# Side-chain replacements in a minibinder against a nuclear transport factor 2 family protein

The target was a nuclear transport factor 2 family protein from Alphaproteobacteria.

Target sequence: MTTADLAERFLRALETRDVEQIIPLWNDNGVMEFPYVPEGSPSRFEGVDAIRTTLASAFVQRTMMSFFDVTSYQAVDPNFAFVEFKGDMTLQSGAPYNNTYIAKVEARDGKLIHFKEFFNPLVDLAAGNPREAENQ

Starting binder sequence: MEKVKKMTKKELEKHLKKLAKENGFTEKQWEKASLGLKFFYYTSVDRLIARGSTVKELDEMLIEIINVVKK

Modelled complex:
Amino acid sequence: MTTADLAERFLRALETRDVEQIIPLWNDNGVMEFPYVPEGSPSRFEGVDAIRTTLASAFVQRTMMSFFDVTSYQAVDPNFAFVEFKGDMTLQSGAPYNNTYIAKVEARDGKLIHFKEFFNPLVDLAAGNPREAENQ
Amino acid sequence: MEKVKKMTKKELEKHLKKLAKENGFTEKQWEKASLGLKFFYYTSVDRLIARGSTVKELDEMLIEIINVVKK
């Protein structure tokens, strides 16, 4: 199983929105990272306990979570891959949340050790939608 | 009835820690989970404010996260 294959398995596990199906894919010392978080937010989550809380945070906000247009790029270094993907998600409010992503993925011993996700922060702003707030 | 508004870092820390303890977190569980709860807040608060969400609705989501991660 390549690092690219592991990354795709992780995305499919995320669609279950079940933290206990996802944690076994991770090294205990794994790191989940989000470089484009809002000012003041933590952006780096070290260890499976921190990752568990981060995943729960994402899942509580959503009633549906699906990924598509998944394209993986296996690096020459077998421990690294990049993955581009799109999300088709529904928030608890019923509003859509449809982001686009690239992630740098590192594996060690067949498990995730670093997942660095570059989500589009403009989509988060649109999900809060200043124009819809102004029209209310 | 109280609407969500932005909290300072100190206000957020106090709010999250109190809520976690009231809902069964030990100090050790809080130390492990605090960054993820802050991540939830900062990545959702603007949307919650724009939608007119109440503090009760925010707290209900935070409690759900707490209940998922405690044993």
């Amino acid at each position: 199983m390549t690092t690219a294959d592991l990354a795709e398995r992780f995305l499919r596990a995320l669609e279950t929105r079940d933290v206990e199906q996802i944690i076994p894919l991770w090294n205990d010392n794994g790191v989940m990272e989000f470089p484009y978080v809002p000012e003041g937010s933590p952006s780096r989550f070290e260890g499976v306990d921190a990752i568990r809380t981060t995943l729960a945070s994402a899942f509580v906000q959503r009633t549906m979570m699906s990924f598509f247009d998944v394209t993986s790029y296996q690096a020459v270094d077998p421990n690294f891959a990049f993955v581009e993907f799109k999300g088709d998600m529904t928030l608890q409010s019923g509003a859509p949340y449809n982001n686009t992503y690239i992630a740098k993925v590192e594996a060690r011993d067949g498990k995730l050790i670093h997942f660095k996700e570059f989500f589009n922060p403009l989509v988060d702003l649109a999900a809060g939608n200043p124009r819809e707030a102004e029209n209310q | 009835m109280e609407k969500v508004k932005k909290m300072t870092k100190k206000e957020l820390e106090k709010h999250l820690k109190k809520l976690a303890k009231e809902n069964g977190f030990t100090e050790k569980q809080w130390e492990k989970a605090s960054l993820g709860l802050k991540f939830f807040y900062y990545t959702s608060v603007d949307r919650l404010i724009a939608r007119g969400s109440t503090v009760k609705e925010l707290d209900e989501m935070l409690i759900e996260i707490i209940n998922v991660v405690k044993k």

All structures and outcomes described here were computed, so they remain predictions that no measurement has verified.

## 1. Aspartate in place of Glu64

The binder's Glu64, on helix 3, rested against target Val60. With aspartate there, the predicted effect was neutral, and the starting design remained the running best. The shorter side chain only grazed Val60, which suggested that this contact contributed little.

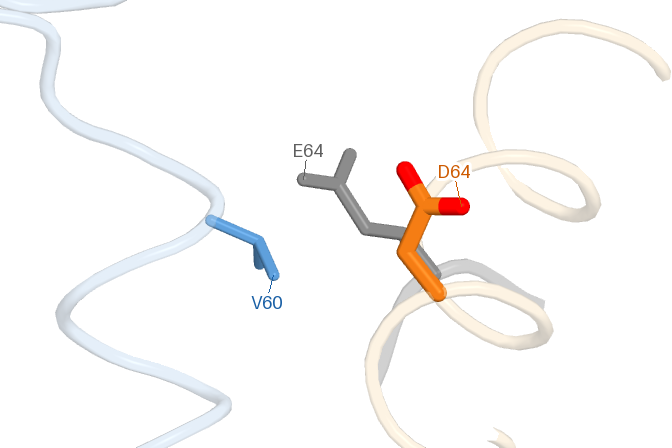
Aspartate (orange) in place of binder Glu64 (gray), with target Val60 (blue). Here and below, any dashes link polar atoms that lie close in one sampled model; the text goes by what most predictions agree on, which may be fewer bonds.

## 2. Valine in place of Ile65

Next along binder helix 3, Ile65 lay against target Ala56, Ser57 and Val60. The valine variant was predicted to bind more tightly and became the running best. Valine reached the same residues with one carbon fewer, so it may have fitted more comfortably against the target helix.

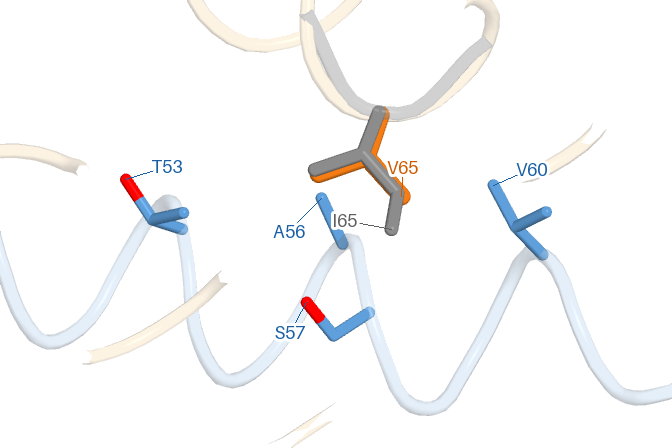
Valine in place of binder Ile65, with target Thr53, Ala56, Ser57 and Val60.

## 3. Valine in place of Arg47, isoleucine in place of Val65

Arg47, on binder helix 2, hydrogen-bonded to target Gln61, formed a salt bridge with Asp124 and touched Leu91 and Ala127. Binder Val65 met target Ala56, Ser57 and Val60. Together the replacements were predicted to be strongly deleterious.

Val47 retained only Ala127, while Ile65 kept the same partners. Binder Ala33 also lost target Thr53, and binder Gly36 lost its backbone hydrogen bond to target Ser57. Removing arginine's polar interactions probably hurt, although the variant also undid the earlier gain at position 65.

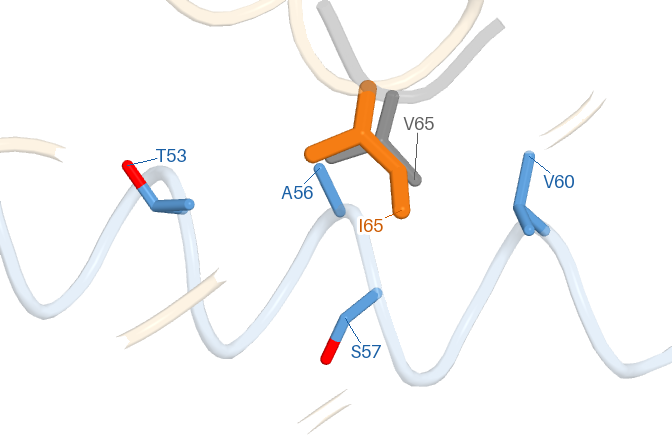
Isoleucine in place of binder Val65, with target Ala56, Ser57 and Val60.

## 4. Tyrosine in place of Ala50

Ala50, on binder helix 2, made only glancing contact with target Ala127 and Gly128. The predicted effect of tyrosine was negative. It reached target Gly128, Asn129, Pro130 and Ala133 and hydrogen-bonded to the Pro130 backbone. These added contacts did not explain the decline, though accommodating a large ring may have carried a cost.

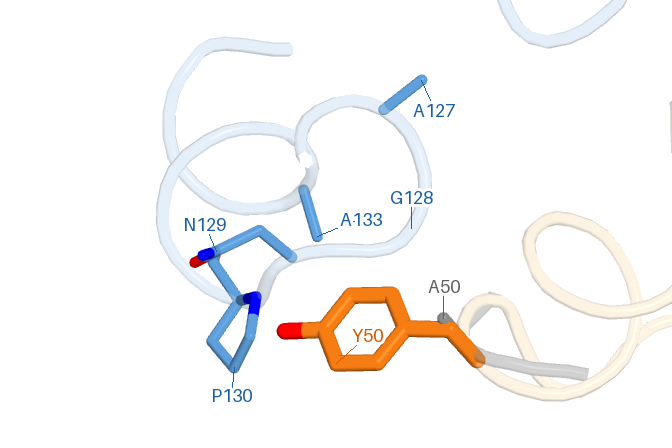
Tyrosine in place of binder Ala50, with target Gly128, Asn129, Pro130 and Ala133.

## 5. Phenylalanine in place of Tyr42, tyrosine in place of Val69

Tyr42, on binder helix 2, covered target loop residues Gly40 and Ser41, while Val69, on helix 3, touched target Thr53. This variant was predicted to bind much more weakly.

Phe42 kept the loop contacts and Tyr69 added target Asp49, but binder Ala33 and Val65 lost target Thr53 and Ser57, respectively. Either the missing hydroxyl at position 42 or the extra bulk at 69 could have been responsible.

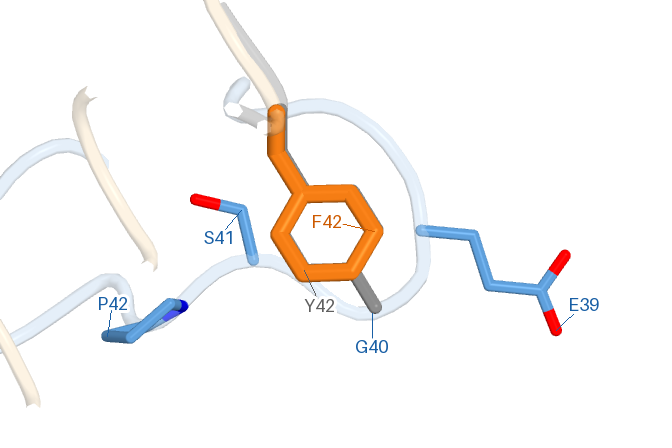
Phenylalanine in place of binder Tyr42, with target Gly40 and Ser41.

## 6. Tyrosine in place of Phe40

On binder helix 2, Phe40 sat against target Ser57 and Gln61. Tyrosine was predicted to be deleterious. It kept those neighbours, and binder Thr43 even gained a hydrogen bond to Gln61, so the contacts gave no clear cause. Perhaps the site had little room for a longer, more polar side chain.

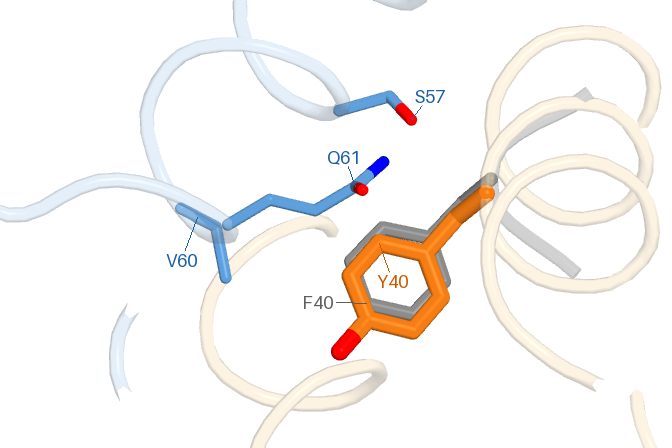
Tyrosine in place of binder Phe40, with target Ser57, Val60 and Gln61.

## 7. Aspartate in place of both Glu22 and Leu35

Glu22, on binder helix 1, had no consistent contact with the target, whereas Leu35, on helix 2, leaned on target Pro42 and Phe45. The predicted effect was positive, and both replacements entered the running best.

Asp22 stayed off the interface and Asp35 kept leucine's partners. The contacts did not explain why a carboxylate would suit those nonpolar neighbours, and neither replacement was tested alone.

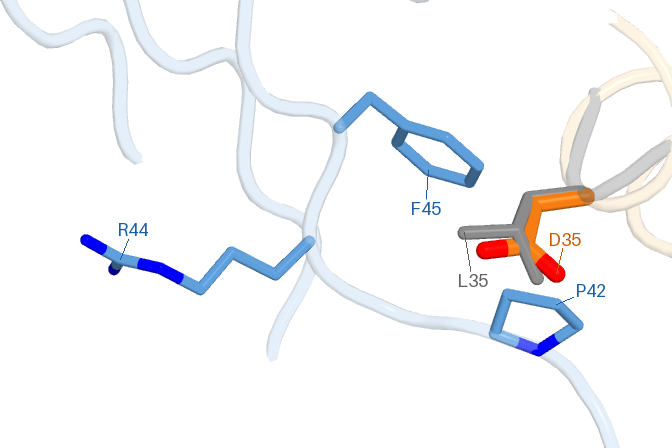
Aspartate in place of binder Leu35, with target Pro42, Arg44 and Phe45.

## 8. Tryptophan in place of Arg47

In the running best, binder Arg47 hydrogen-bonded to target Gln61 and lay along Leu91 and Ala127. Tryptophan was predicted to be neutral and was not kept.

It preserved those interactions and added packing against target Gln61 and Ser93, while binder Ser44 and Met61 picked up target Gln61 and Gln92, respectively. A large side chain with a hydrogen-bond donor could apparently stand in for arginine, even without a charge.

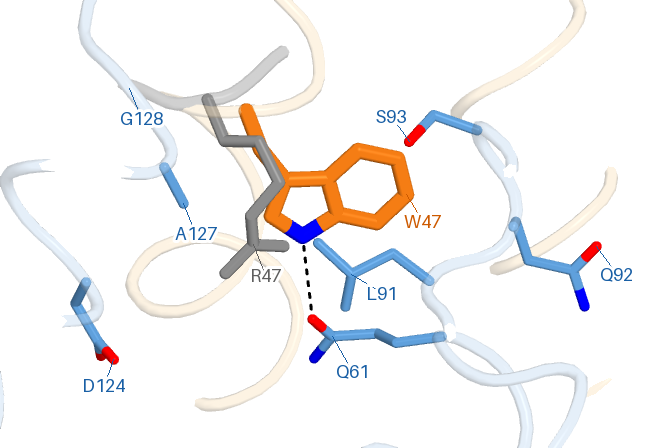
Tryptophan in place of binder Arg47, with target Gln61, Leu91, Ser93 and Ala127.

## 9. Alanine in place of Arg47

This replacement left a methyl group where binder Arg47 had extended to target Gln61, Leu91 and Ala127. Predicted binding was far weaker. Alanine merely brushed target Ala127 and Gly128, and a new hydrogen bond from binder Arg51 to target Ser93 did not compensate. Set beside tryptophan, the result suggested that position 47 needed reach and a donor for Gln61.

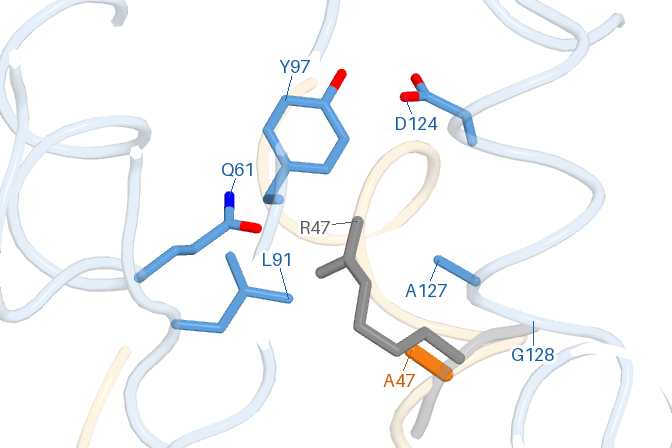
Alanine in place of binder Arg47, with target Gln61, Leu91, Ala127 and Gly128.

## 10. Asparagine in place of Tyr42, methionine in place of Asp46

Binder Tyr42 lay over target Gly40 and Ser41, and Asp46, a turn further along helix 2, scarcely reached target Gly128. The pair had a negative predicted effect.

Asn42 kept only Ser41, and Met46 grazed target Leu125. Elsewhere, binder Lys9 met Gly40 and binder Arg47 gained a salt bridge to target Asp124. Losing the ring's cover over the loop was a plausible cause, but could not be separated from the methionine.

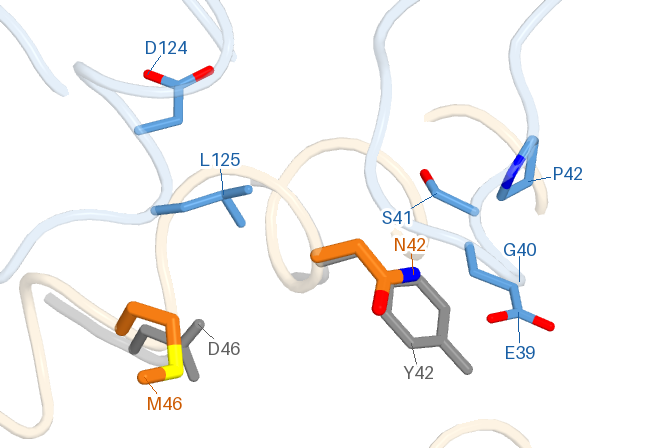
Asparagine and methionine in place of binder Tyr42 and Asp46, with target Gly40, Ser41, Asp124 and Leu125.

## 11. Phenylalanine in place of Arg51

Arg51, on binder helix 2, contacted Ser93 in a target loop. With phenylalanine, the design was predicted to bind much more weakly. The ring kept Ser93 and added target Ala95, so no lost contact accounted for this. A flexible, charged side chain may have suited that polar spot better than a rigid, hydrophobic one.

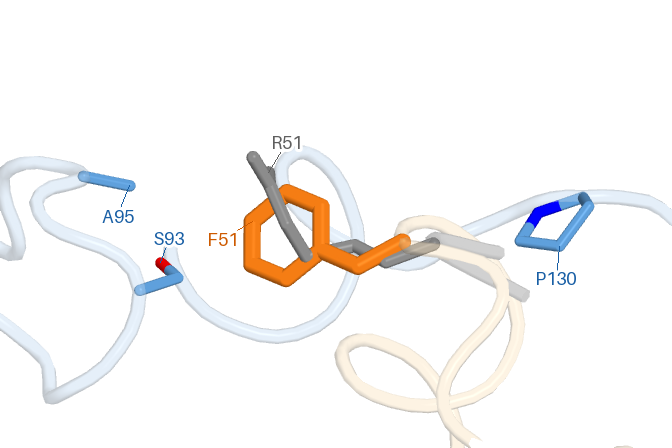
Phenylalanine in place of binder Arg51, with target Ser93, Ala95 and Pro130.

## 12. Phenylalanine in place of Tyr42, asparagine in place of Glu64

The binder's Tyr42 touched target Gly40 and Ser41, and its Glu64 touched target Val60. The predicted effect was strongly negative.

Phe42 held the same contacts, while Asn64 only skimmed Val60. Similar shortening at position 64 had been neutral in variant 1, and both Phe42 variants had fared badly. Suspicion therefore fell on the missing tyrosine hydroxyl, although no variant isolated it and it showed no hydrogen bond to the target.

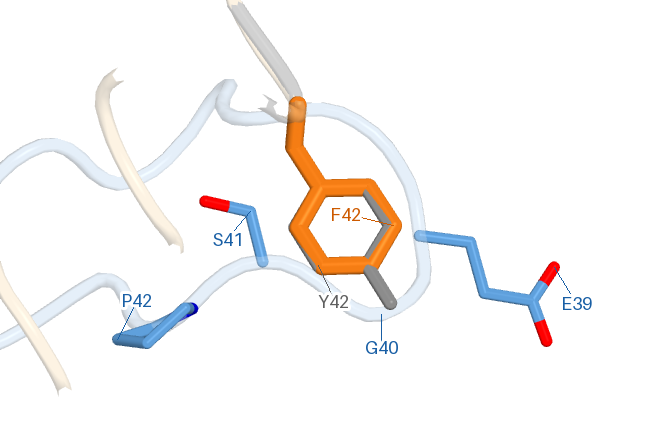
Phenylalanine in place of binder Tyr42, with target Glu39, Gly40, Ser41 and Pro42.

## 13. Leucine in place of Phe40

By this stage, binder Phe40 rested on target Ser57, Val60 and Gln61. Leucine was predicted to be beneficial and joined the running best. It kept those partners, while binder Arg47 gained the salt bridge to target Asp124 and binder Met61 reached Gln61. The smaller hydrophobic side chain may have let its neighbours settle closer to the target.

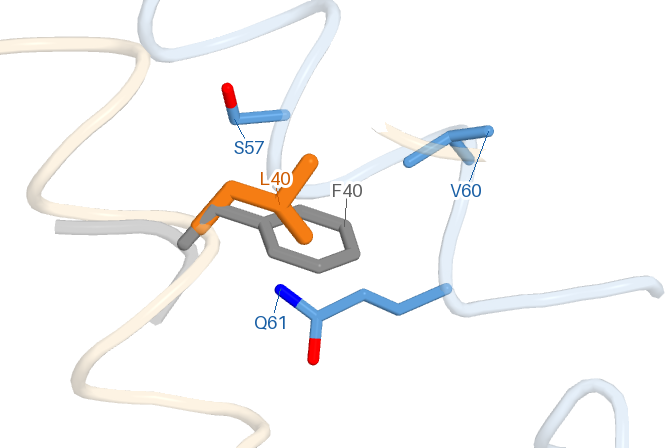
Leucine in place of binder Phe40, with target Ser57, Val60 and Gln61.

## 14. Aspartate in place of Ala50, methionine in place of Glu64

Binder Ala50 sat against target Gly128, and binder Glu64 against target Val60. Much weaker binding was predicted for this variant. Each new residue kept the same partner, leaving the cause unclear. One possibility was that aspartate placed a poorly solvated charge near the target's backbone carbonyls, but methionine could also have contributed.

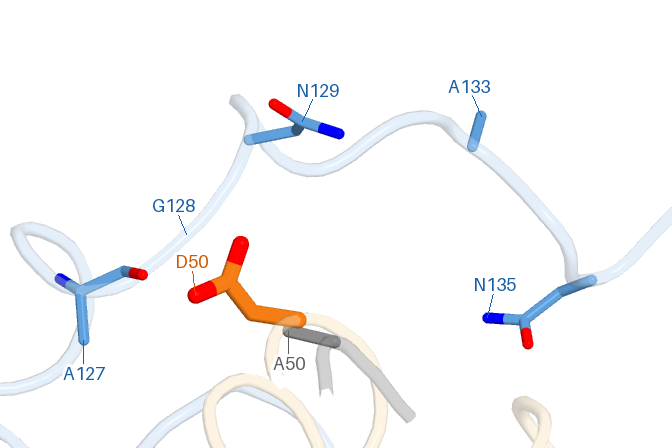
Aspartate in place of binder Ala50, with target Ala127, Gly128 and Asn129.

## 15. Leucine in place of Val65

Binder Val65 now contacted target Ala56 and Val60. The leucine variant was predicted to bind more weakly. Leu65 kept Ala56 but exchanged Val60 for Ser57. Binder Leu40 gained a backbone hydrogen bond to target Ser57, and binder Arg51 lost target Ser93. As with isoleucine, the larger side chain seemed a poorer fit than valine.

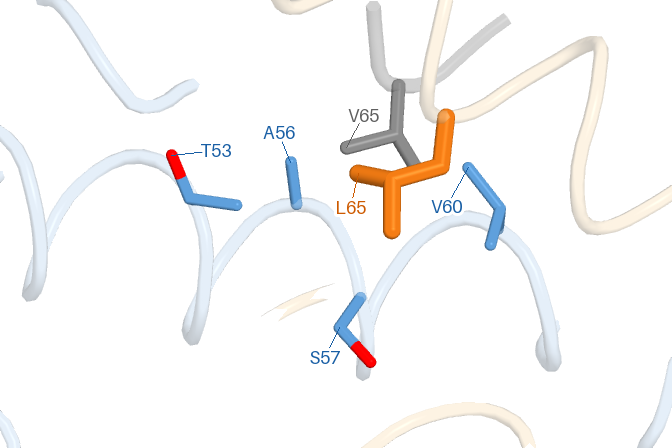
Leucine in place of binder Val65, with target Ala56, Ser57 and Val60.

## 16. Phenylalanine in place of Leu40, isoleucine in place of Val65

These replacements restored two starting residues. Binder Leu40 had touched target Ser57, Val60 and Gln61, and binder Val65 had touched target Ala56 and Val60. The combination was predicted to be deleterious.

Those contacts survived, Ile65 added Ser57, and binder Val68 reached target Val19. However, target Gln61 lost its hydrogen bond from binder Thr43 and its contact with binder Met61, consistent with bulkier residues disturbing the fit nearby.

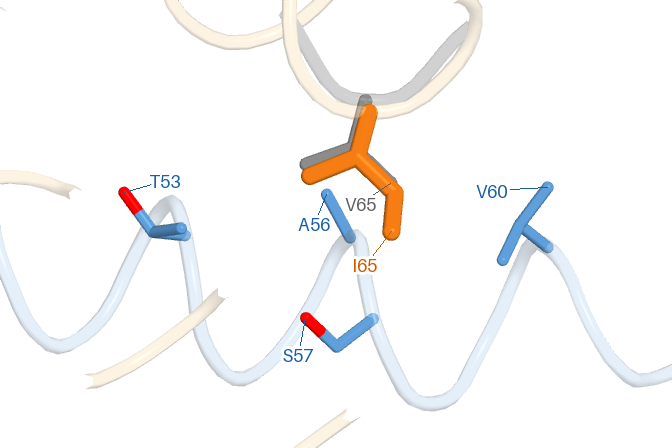
Isoleucine in place of binder Val65, with target Thr53, Ala56, Ser57 and Val60.

## 17. Arginine in place of Ser44

Ser44, on binder helix 2, was just within reach of target Gln61. Arginine had a large negative predicted effect. It pressed against Gln61, which lost its hydrogen bond from binder Arg47 and its contact with binder Met61. Binder Arg51 also left target Ser93. The long side chain probably crowded out Gln61's existing partners.

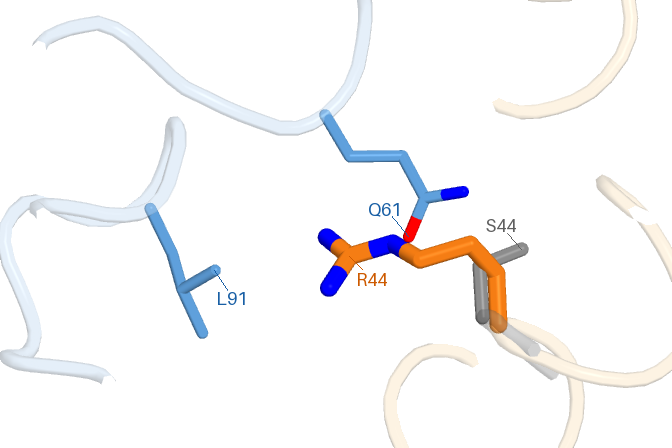
Arginine in place of binder Ser44, with target Gln61 and Leu91.

## 18. Lysine in place of Ile49

Ile49, on binder helix 2, made no lasting contact with the target. Predicted binding was essentially unchanged with lysine, and the running best kept isoleucine. Lysine did not engage the target either, which likely explained why its charge was tolerated.

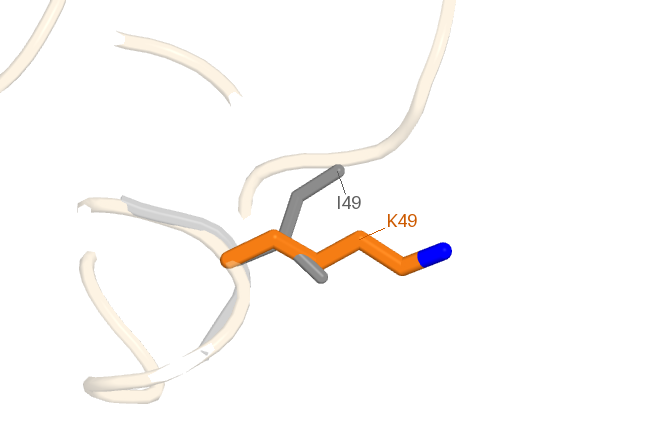
Lysine in place of binder Ile49, with no target residue near enough to draw.

## 19. Tyrosine in place of Gly36

Gly36, on binder helix 2, made a backbone hydrogen bond to target Ser57. Tyrosine was predicted to be strongly deleterious. The variant could not be placed reliably on the target, so its contacts were unknown. Glycine probably allowed a close approach between the helices that left no space for a ring.

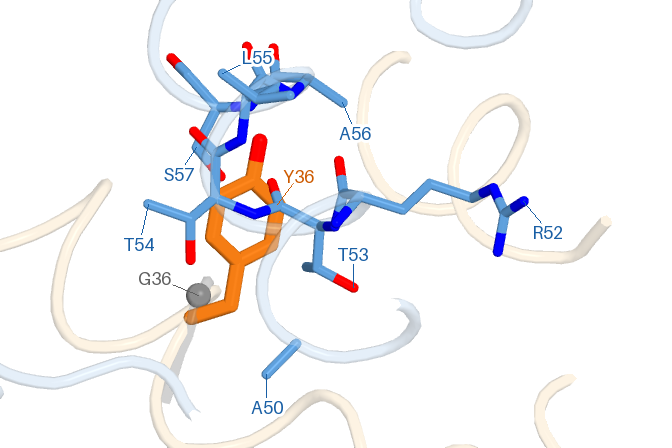
Tyrosine in place of binder Gly36, overlaid on the earlier design's pose, with target Thr53, Thr54 and Ser57.

## The final design and what the predictions favored

The best design overall was variant 13, predicted to bind far more tightly than the start, with a confidently modelled interface. It carried aspartate in place of both Glu22 and Leu35, leucine in place of Phe40 and valine in place of Ile65.

Final binder sequence: MEKVKKMTKKELEKHLKKLAKDNGFTEKQWEKASDGLKFLYYTSVDRLIARGSTVKELDEMLIEVINVVKK

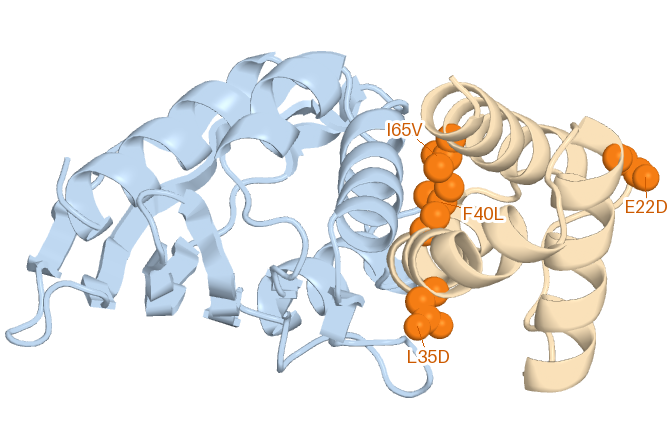
The final complex, with the target pale blue, the binder pale orange and side chains that differ from the start as orange spheres.

Binder helix 2 carried most of the interface. Its Phe39 nestled among target Phe34, Val37, Phe45 and Thr54, and its Lys32 formed a salt bridge with target Asp49, though neither was varied.

Against target Ala56, Ser57, Val60 and Gln61, the predictions favored modestly sized hydrophobic residues: leucine at binder position 40 and valine at 65, with glycine kept at 36. At binder position 47 they favored a long hydrogen-bond donor for target Gln61, either arginine or tryptophan. Arginine was preferred to phenylalanine at 51, and a small residue was preferred at 50. Support for tyrosine at 42 and the aspartates at 22 and 35 came only from paired replacements, while positions 49 and 64 tolerated lysine and aspartate, respectively.

The predictions argued against bulk at binder positions 36, 44 and 50, and against short side chains at 47. They generally favored preserving the interactions around target Gln61 over adding contacts with larger side chains.